Editing a nanobody against a DUF1508 protein

The target is a DUF1508 domain-containing protein from Chryseobacterium: MAKYIIRKSFDGKYWWVLIAPNGDNLLTSDAYTSKEGCLNGVQTSKESLKDSNFKMLMTARKYEPYFTQIADNYQILARSEIYPAAYARDAATDTVKNYAADAVIEDLS

The starting binder is a nanobody of 126 residues: QVQLVESGGGLVQPGGSLRLSCAASGSDFMFYLHGWYRQAPGKQRELVAHITPNGRINYADSVKGRFTISRDNAKNTVYLQMNSLKPEDTAVYYCNEGDGFFGGGYGLDDDEFASWGQGTQVTVSS

The two are predicted to dock like this:
Amino acid sequence: MAKYIIRKSFDGKYWWVLIAPNGDNLLTSDAYTSKEGCLNGVQTSKESLKDSNFKMLMTARKYEPYFTQIADNYQILARSEIYPAAYARDAATDTVKNYAADAVIEDLS
Amino acid sequence: QVQLVESGGGLVQPGGSLRLSCAASGSDFMFYLHGWYRQAPGKQRELVAHITPNGRINYADSVKGRFTISRDNAKNTVYLQMNSLKPEDTAVYYCNEGDGFFGGGYGLDDDEFASWGQGTQVTVSS
Repeated sequence: MAKYIIRKSFDGKYWWVLIAPNGDNLLTSDAYTSKEGCLNGVQTSKESLKDSNFKMLMTARKYEPYFTQIADNYQILARSEIYPAAYARDAATDTVKNYAADAVIEDLS
Repeated sequence: QVQLVESGGGLVQPGGSLRLSCAASGSDFMFYLHGWYRQAPGKQRELVAHITPNGRINYADSVKGRFTISRDNAKNTVYLQMNSLKPEDTAVYYCNEGDGFFGGGYGLDDDEFASWGQGTQVTVSS
């Protein structure tokens, strides 16, 4: 079962991660000033699962593959882990598309 | 590698202002972190300000309230407006494009950078 985990940082900001069924970290969100905003971000992430909601990128320094999830208005919701190759990055986007909509939410904030 | 060209430095009296510009080459400008760093003679390079892809800004404590970072995605350019300049602001200023997305201690720090240009000298003296 994939899951969204809600966390709170020491400065009072909230953020979420999406964890794959195998335990891999798929997405790490931007920071939110409230838990309600963070939970709305999770819902937006669950609804942003079209090909157009994923931007395939390379890191600027080491040219390593990753992706971002973007909302329909182009706001960046979250960043993936860095992958060893483009095919691994691409497979991880498929995992997000397949599992995020039904992922449970675990509030550890 | 992205090419970064800093400009706008110069000699200014204490209390004066300068605006630095950094033009970036490349296509995905809005998806990267941009920052300004400075290095005074004999000192380590230090962060001045950075702006994340979503527009979240962080400043070094020494420049808060005096400096403003901004970005124009249409021109692939990041700016640093420097007001109320002091002699301790004297340094070579470098811009950078980096991989930190969420800066400011919100889950990620950014100490990995693609390249550093020649920089632009800012000198504040009477």

Numbering runs sequentially along each chain. All structures here, and all verdicts on binding, are computed rather than measured.

The site spans strands and loops of the target, with acidic Asp30, basic Lys55 and Arg79, hydrophobic Leu57 and Ile76, and a loop beginning at Ala60. All three binder CDR loops touch it. Each variant is built on, and compared with, the best design so far, called the baseline.

What does R56Y do? In CDR2, binder Arg56 forms a salt bridge with target Asp30 and a hydrogen bond to the backbone of target Ala31.

Result: Computed binding goes down, and Arg56 stays. The variant cannot be placed reliably on the target, perhaps because neutral tyrosine cannot replace the charge pairing.

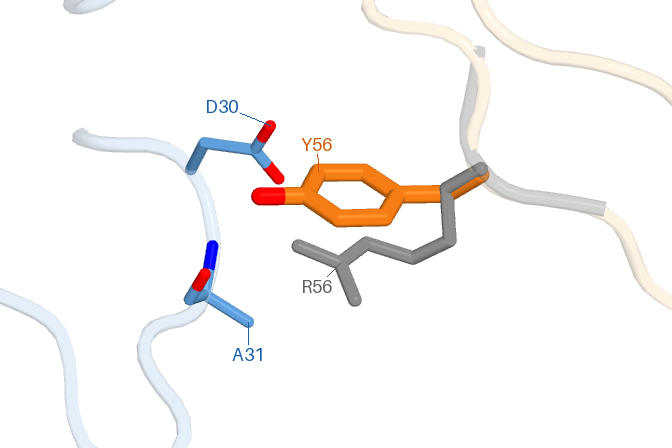
R56Y is laid onto the baseline pose near target Asp30 and Ala31, with the old side chain gray, the new one orange and target residues blue. Each close-up shows one of several predicted models, with close polar atoms joined by dashes; some don't hold up in repeat predictions, and the text doesn't count them.

What follows from S115V in CDR3, where binder Ser115 has no lasting contact with the target?

Result: The variant is expected to be a stronger binder and becomes the baseline. Val115 rests against target Ala60 and Arg61. Its nonpolar branches probably suit the alanine methyl group and the hydrocarbon stem of the arginine.

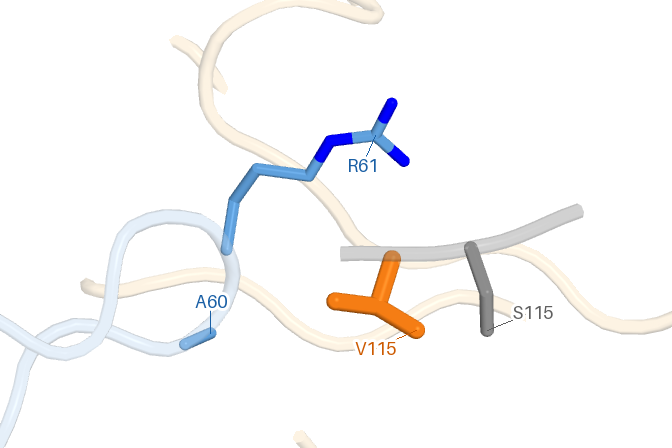
S115V is shown with target Ala60 and Arg61.

How does F101S fare? The ring of binder Phe101, in CDR3, lies against target Arg79.

Result: Computed binding is about the same, so the baseline keeps Phe101. Serine only grazes target Arg79, but neighboring binder Phe102 gains contact with target Ile76, Ala78 and Arg79, which may compensate.

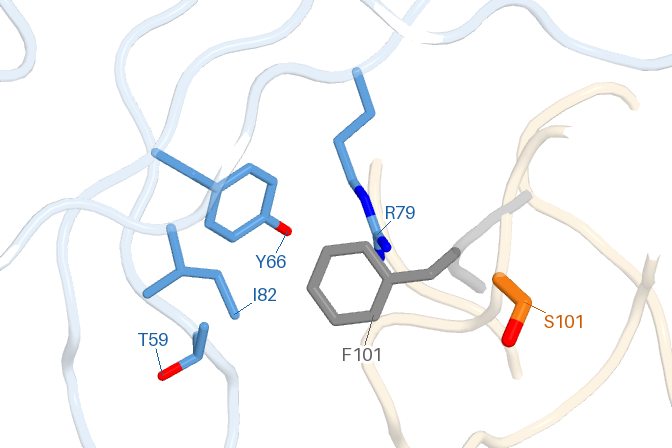
F101S is shown with target Thr59, Tyr66, Arg79 and Ile82.

What happens with Y32G? In CDR1, binder Tyr32 touches target Leu57 and Ala60 and hydrogen-bonds to the backbone of target Met58.

Result: Computed binding goes down sharply, and the edit is dropped. No dependable pose emerges. Glycine has no side chain to supply the packing or the hydrogen bond, and it may also loosen the loop.

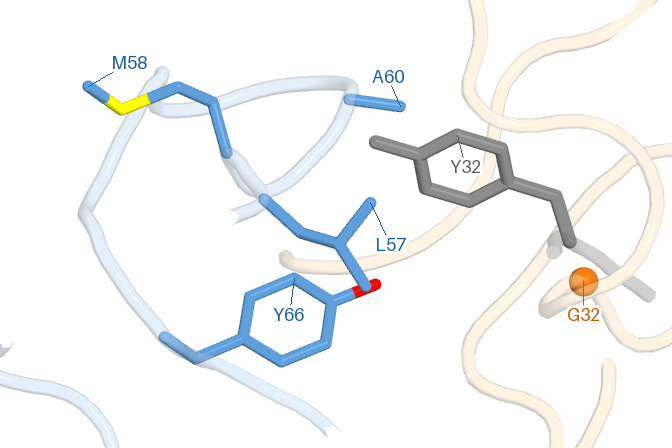
Y32G is shown with target Leu57, Met58, Ala60 and Tyr66.

What about R56K together with F113P? Binder Arg56 pairs with target Asp30, while binder Phe113, in CDR3, brushes target Ala60 and Arg61.

Result: This is expected to be a much weaker binder, and neither edit is kept. Its placement is uncertain. Lysine keeps the charge but has less reach than arginine, and proline restricts the backbone, so either edit could be responsible.

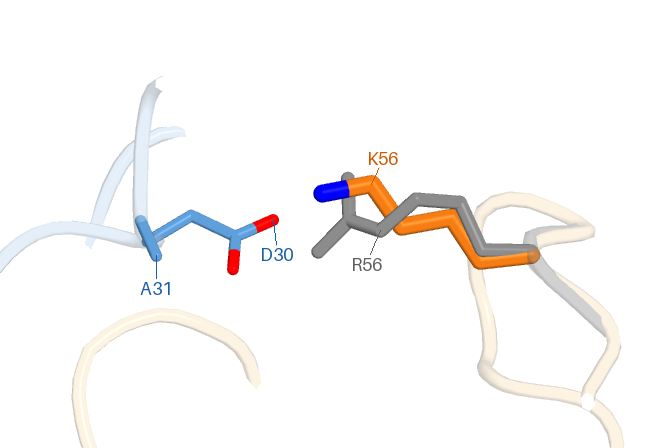
R56K is laid onto the baseline pose near target Asp30 and Ala31.

How do F101P and V115I act together? Binder Phe101 contacts target Arg79, and binder Val115 sits against target Ala60 and Arg61.

Result: Computed binding goes down steeply, and the baseline stands. The variant has no trustworthy pose. Since serine is tolerated at binder position 101, losing the ring is an unlikely explanation. Proline may distort CDR3, or the larger isoleucine may fit poorly.

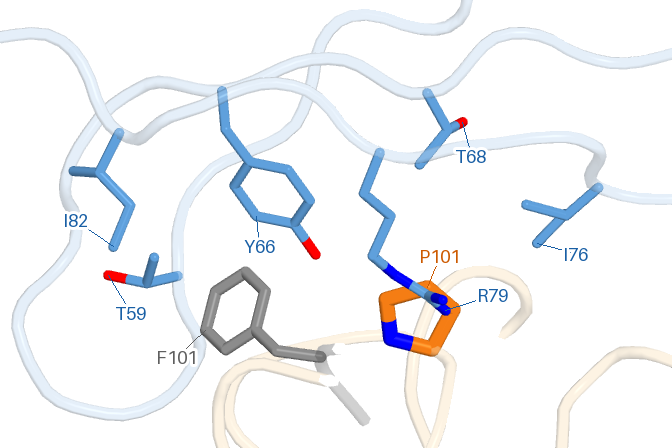
F101P is laid onto the baseline pose among target residues including Tyr66, Thr68 and Arg79.

What comes of G98F with D99I in CDR3? Binder Gly98 grazes target Ala60. Binder Asp99 lies against target Thr59 and Ala60, hydrogen-bonds to target Tyr66 and the Ala60 backbone, and bonds through its own backbone to target Arg79.

Result: A far weaker binder is expected, so both edits are discarded. The complex cannot be modelled with confidence. Isoleucine cannot make aspartate's side-chain hydrogen bonds, and phenylalanine may not fit in the space of a glycine, but the two effects cannot be separated.

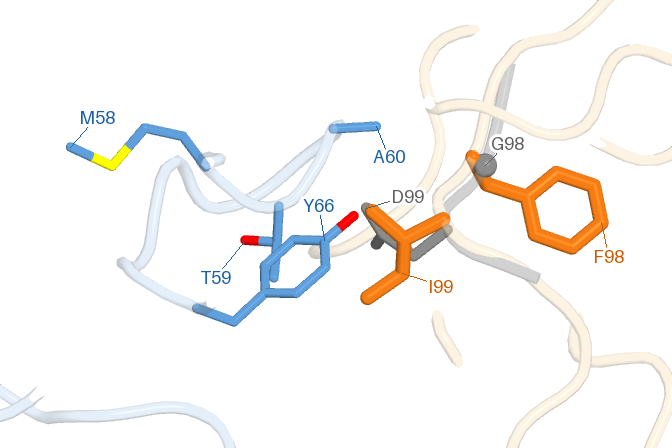
G98F and D99I are laid onto the baseline pose near target Met58, Thr59, Ala60 and Tyr66.

Where do Y32R and P53S lead? Binder Tyr32 touches target Leu57 and Ala60 and bonds to the Met58 backbone, while binder Pro53, in CDR2, rests on target Ile76.

Result: Computed binding holds roughly level, and the baseline is unchanged. Arg32 keeps the bond to target Met58 and the contact with Ala60, while Ser53 hardly reaches target Ile76. A long hydrogen-bond donor seems able to stand in for tyrosine, though the edits could be offsetting each other.

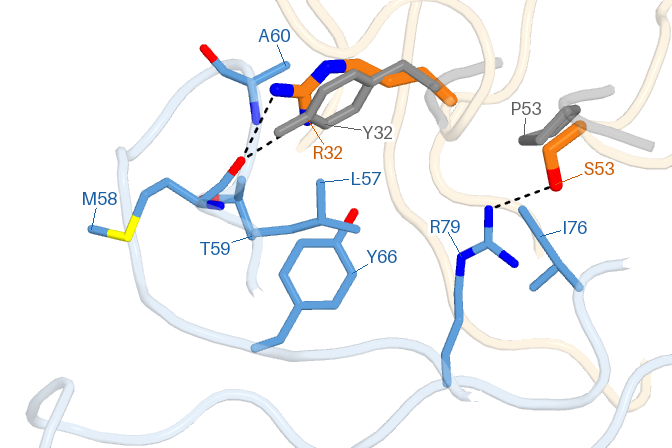
Y32R and P53S are shown with target residues including Met58, Ala60 and Ile76.

What is the effect of A114S, where binder Ala114 in CDR3 only skims target Arg61?

Result: Computed binding goes down, and the edit is left behind. Serine likewise skims target Arg61, while binder Tyr32 loses its contact with target Ala60. The contacts at the edited position do not explain the decline.

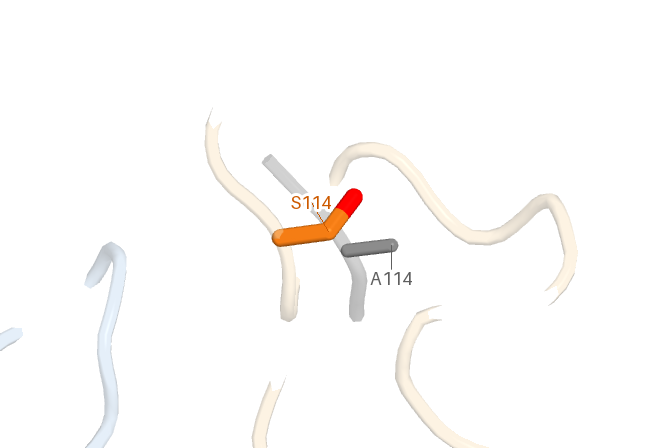
A114S is shown with no target residue close enough to draw.

How does Y32L compare? Binder Tyr32 still lies against target Leu57 and Ala60 and hydrogen-bonds to the Met58 backbone.

Result: The variant is expected to be a much weaker binder and is set aside. It finds no reliable pose. With glycine and leucine both disfavored and arginine apparently tolerated, this position probably needs reach and a hydrogen-bond donor more than hydrophobic bulk.

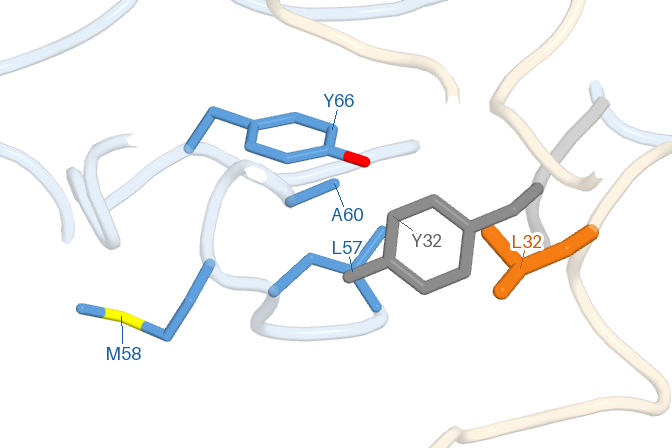
Y32L is shown with target Leu57, Met58, Ala60 and Tyr66.

What do T52N and F113D do together? Binder Thr52, in CDR2, has no consistent target contact, and binder Phe113 lightly touches target Ala60 and Arg61.

Result: Computed binding goes up, and both edits enter the baseline. Asn52 hydrogen-bonds to target Asp30, and Asp113 forms a salt bridge with target Lys62. The backbone of binder Glu112 also gains a hydrogen bond to target Arg61. Each edit gives a charged target residue a suitable partner, so either or both may account for the gain.

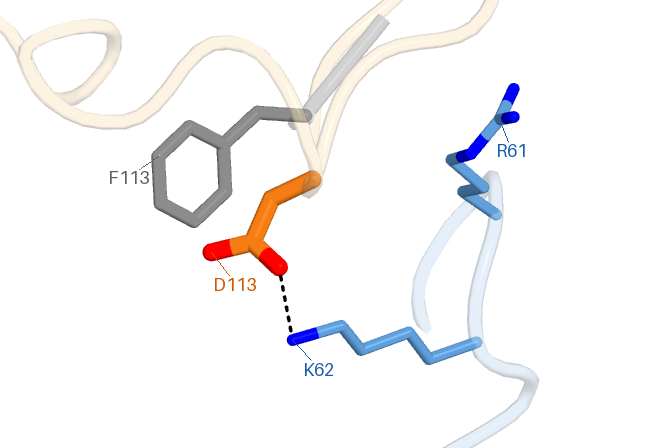
F113D is shown with target Arg61 and Lys62.

What happens with Y106D in CDR3, where binder Tyr106 makes no persistent contact with the target?

Result: A stronger binder is expected, and Asp106 is carried forward. It has no persistent contact either. Elsewhere, binder Asp113 gains packing against target Lys62, while some other packing is lost, including that of binder Tyr32 on target Ala60. These shifts offer no clear explanation.

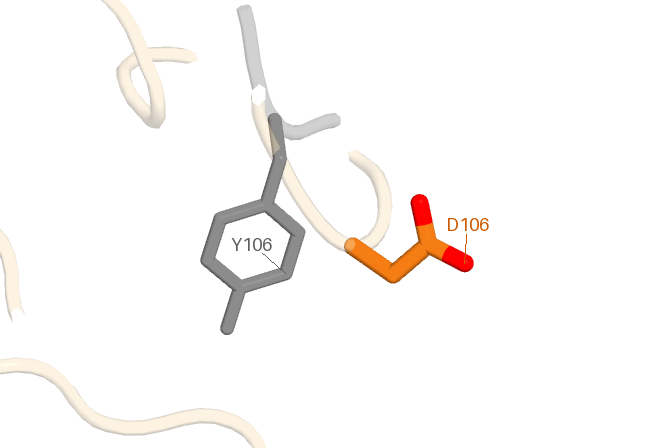
Y106D is shown with the old binder laid onto the new pose and no target residue near enough to draw.

How do G103H and G104E fare in CDR3? Binder Gly103 shares a backbone-to-backbone hydrogen bond with target Ser29, and binder Gly104 brushes target Ser9 and Trp15.

Result: Computed binding goes down, so both glycines stay. His103 meets target Trp15 and bonds to the Ser29 backbone. Glu104 meets target Phe10 and bonds to the backbone of target Asp11, but sits near that residue's negative charge. Binder Phe102 also loses contact with target Ser29 and Asp30. Repulsion or lost glycine flexibility may outweigh the added contacts.

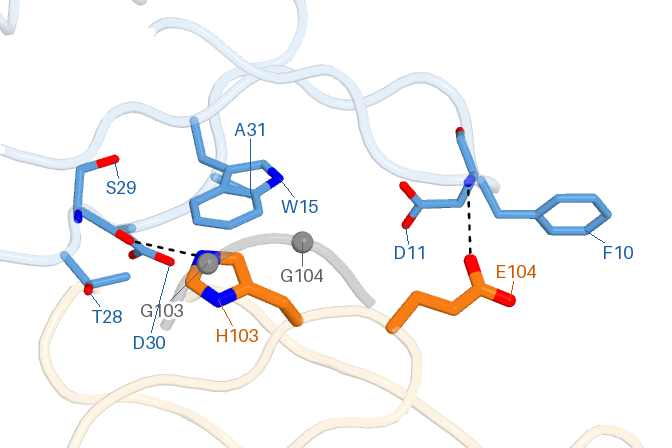
G103H and G104E are shown near target Phe10, Asp11, Trp15 and Ser29, with the old binder laid onto the new pose.

What about Y32R paired with A114K? Binder Tyr32 now bonds to the backbone of target Met58 and leans on target Tyr66, while binder Ala114 grazes target Arg61.

Result: Computed binding goes up, making this variant the baseline. Arg32 keeps the bond to target Met58, touches target Ala60 and hydrogen-bonds to target Tyr66. Binder Asp99 regains hydrogen bonds to target Tyr66 and the Ala60 backbone, whereas Lys114 only grazes target Arg61. The richer polar network is a plausible cause, though neither edit is tested alone.

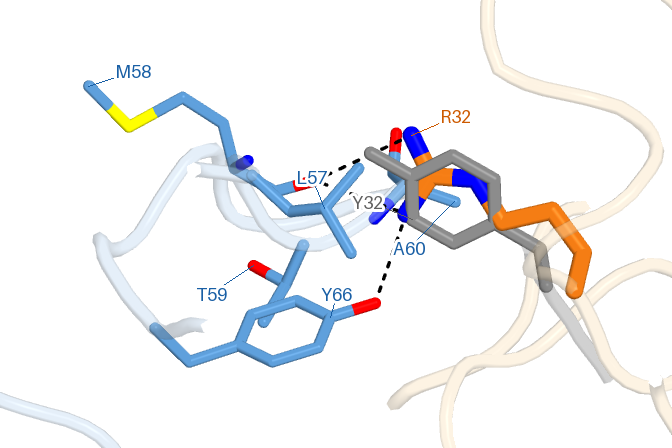
Y32R is shown with target Leu57, Met58, Thr59, Ala60 and Tyr66.

What does D28R do? In CDR1, binder Asp28 forms a salt bridge with target Lys55 and touches target Leu57.

Result: The variant is expected to be a far weaker binder, and Asp28 remains. No convincing pose is found. Reversing the charge probably turns attraction to target Lys55 into repulsion.

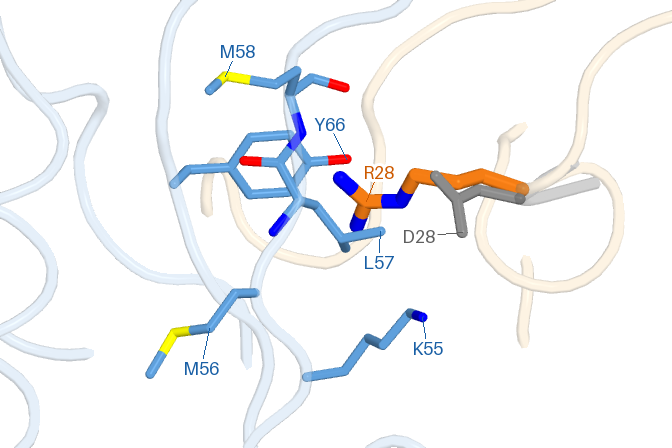
D28R is laid onto the baseline pose near target residues including Lys55 and Leu57.

What follows from P53F, where binder Pro53 rests against target Ile76?

Result: Computed binding goes down, and the baseline keeps proline. Phe53 touches target Asp30 as well as Ile76. The large ring may disturb the polar contacts around that aspartate, an intrusion the small serine tried earlier would avoid.

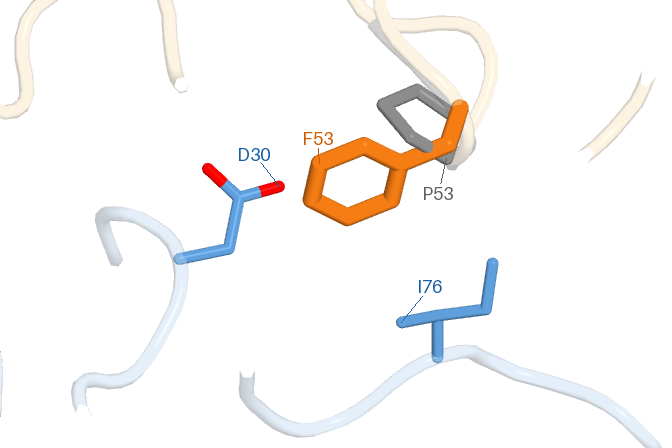
P53F is shown with target Asp30 and Ile76.

How do F31S and N54V act together? Binder Phe31, in CDR1, nestles among target Lys55, Leu57, Ile70 and Ile76. Binder Asn54, in CDR2, touches target Ile76 and hydrogen-bonds to its backbone and to target Asp30.

Result: Computed binding goes down by a wide margin, and both edits are rejected. Ser31 retains only the contact with target Leu57. Val54 touches target Asp30 and Ile76 without the hydrogen bonds. Lost hydrophobic cover and lost polar bonding could each contribute.

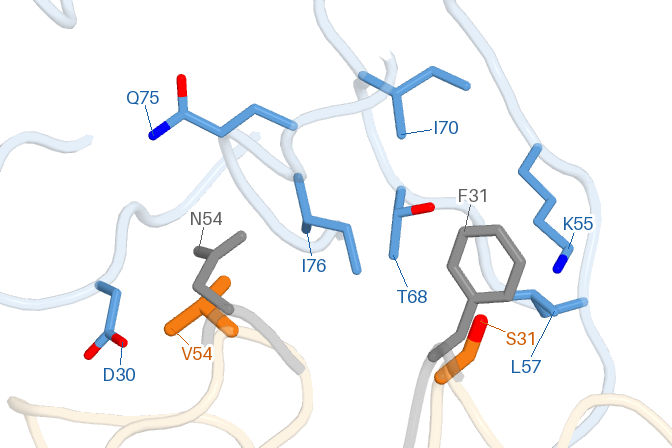
F31S and N54V are shown with target residues including Asp30, Lys55, Leu57, Ile70 and Ile76.

What comes of K114T with V115Q? Binder Lys114 skims target Arg61, and binder Val115 lies against target Ala60 and Arg61.

Result: A weaker binder is expected, so the baseline holds. Thr114 remains marginal, and Gln115 keeps contact with target Arg61 but not Ala60. Binder Asp113 trades its salt bridge with target Lys62 for hydrogen bonds to target Thr59 and the Lys62 backbone. The lost nonpolar fit or charge pairing may matter, but neither edit can be singled out.

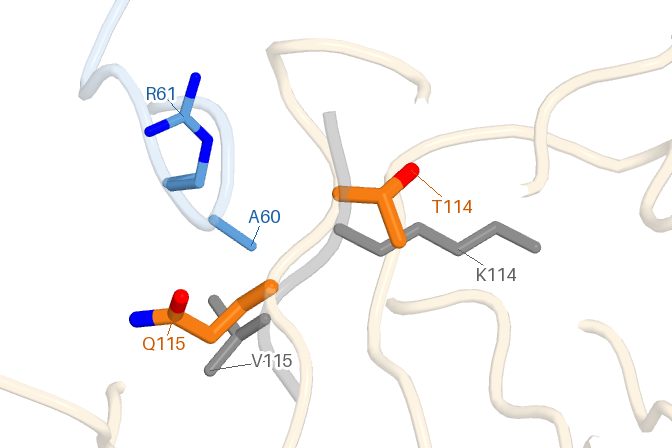
K114T and V115Q are shown with target Ala60 and Arg61.

What does F101S do on this baseline, where binder Phe101 contacts target Ser29 and Arg79?

Result: Computed binding is again essentially unchanged, and Phe101 stays. Serine has no stable target contact, but binder Phe102 reaches target Thr28 and the backbone of binder Lys114 bonds to target Arg61. CDR3 appears able to adjust to the missing ring.

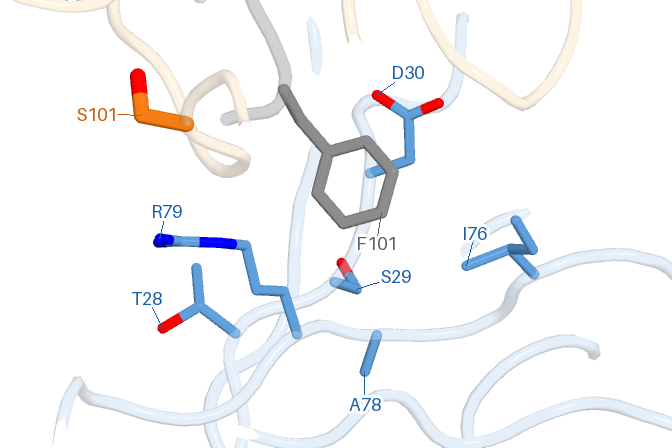
F101S is shown with target residues including Thr28, Ser29 and Arg79.

The best design overall carries Y32R, T52N, Y106D, F113D, A114K and S115V. Its interface is predicted with confidence, and it is expected to be a far stronger binder than the starting nanobody.

Its sequence is: QVQLVESGGGLVQPGGSLRLSCAASGSDFMFRLHGWYRQAPGKQRELVAHINPNGRINYADSVKGRFTISRDNAKNTVYLQMNSLKPEDTAVYYCNEGDGFFGGGDGLDDDEDKVWGQGTQVTVSS

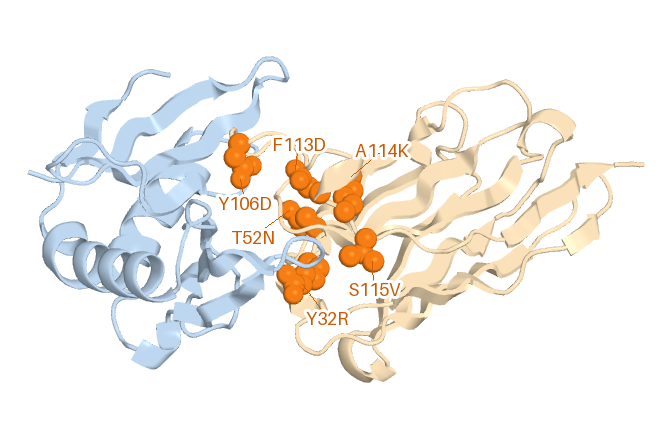
The whole final complex is shown with the target pale blue, the binder pale orange and the side chains that differ from the start as orange spheres.

What does this target want from a binder? The predictions favor complementary partners for its charges. That means acidic side chains at binder positions 28 and 113, facing target Lys55 and Lys62, and binder Arg56, Asn52 and Asn54 gathered around target Asp30. They also favor a long hydrogen-bond donor, arginine or tyrosine, at binder position 32 to reach the backbone of target Met58, with binder Asp99 bonding to target Tyr66 and the Ala60 backbone.

For nonpolar contact, the predictions favor binder Phe31 over target Leu57, Ile70 and Ile76, a compact residue at binder position 53, and binder Val115 against target Ala60 and Arg61. Support for binder positions 31, 52, 54, 99 and 113 comes from paired edits and is less certain. The ring of binder Phe101 appears dispensable, while binder Asp106 is favored without any steady contact.

The predictions argue against a positive charge at binder position 28, glycine or leucine at 32, a bulky ring at 53, tyrosine at 56 and serine at 114. More tentatively, they disfavor proline at binder positions 101 and 113, nonpolar replacements for binder Asn54 and Asp99, and an acidic side chain beside target Asp11.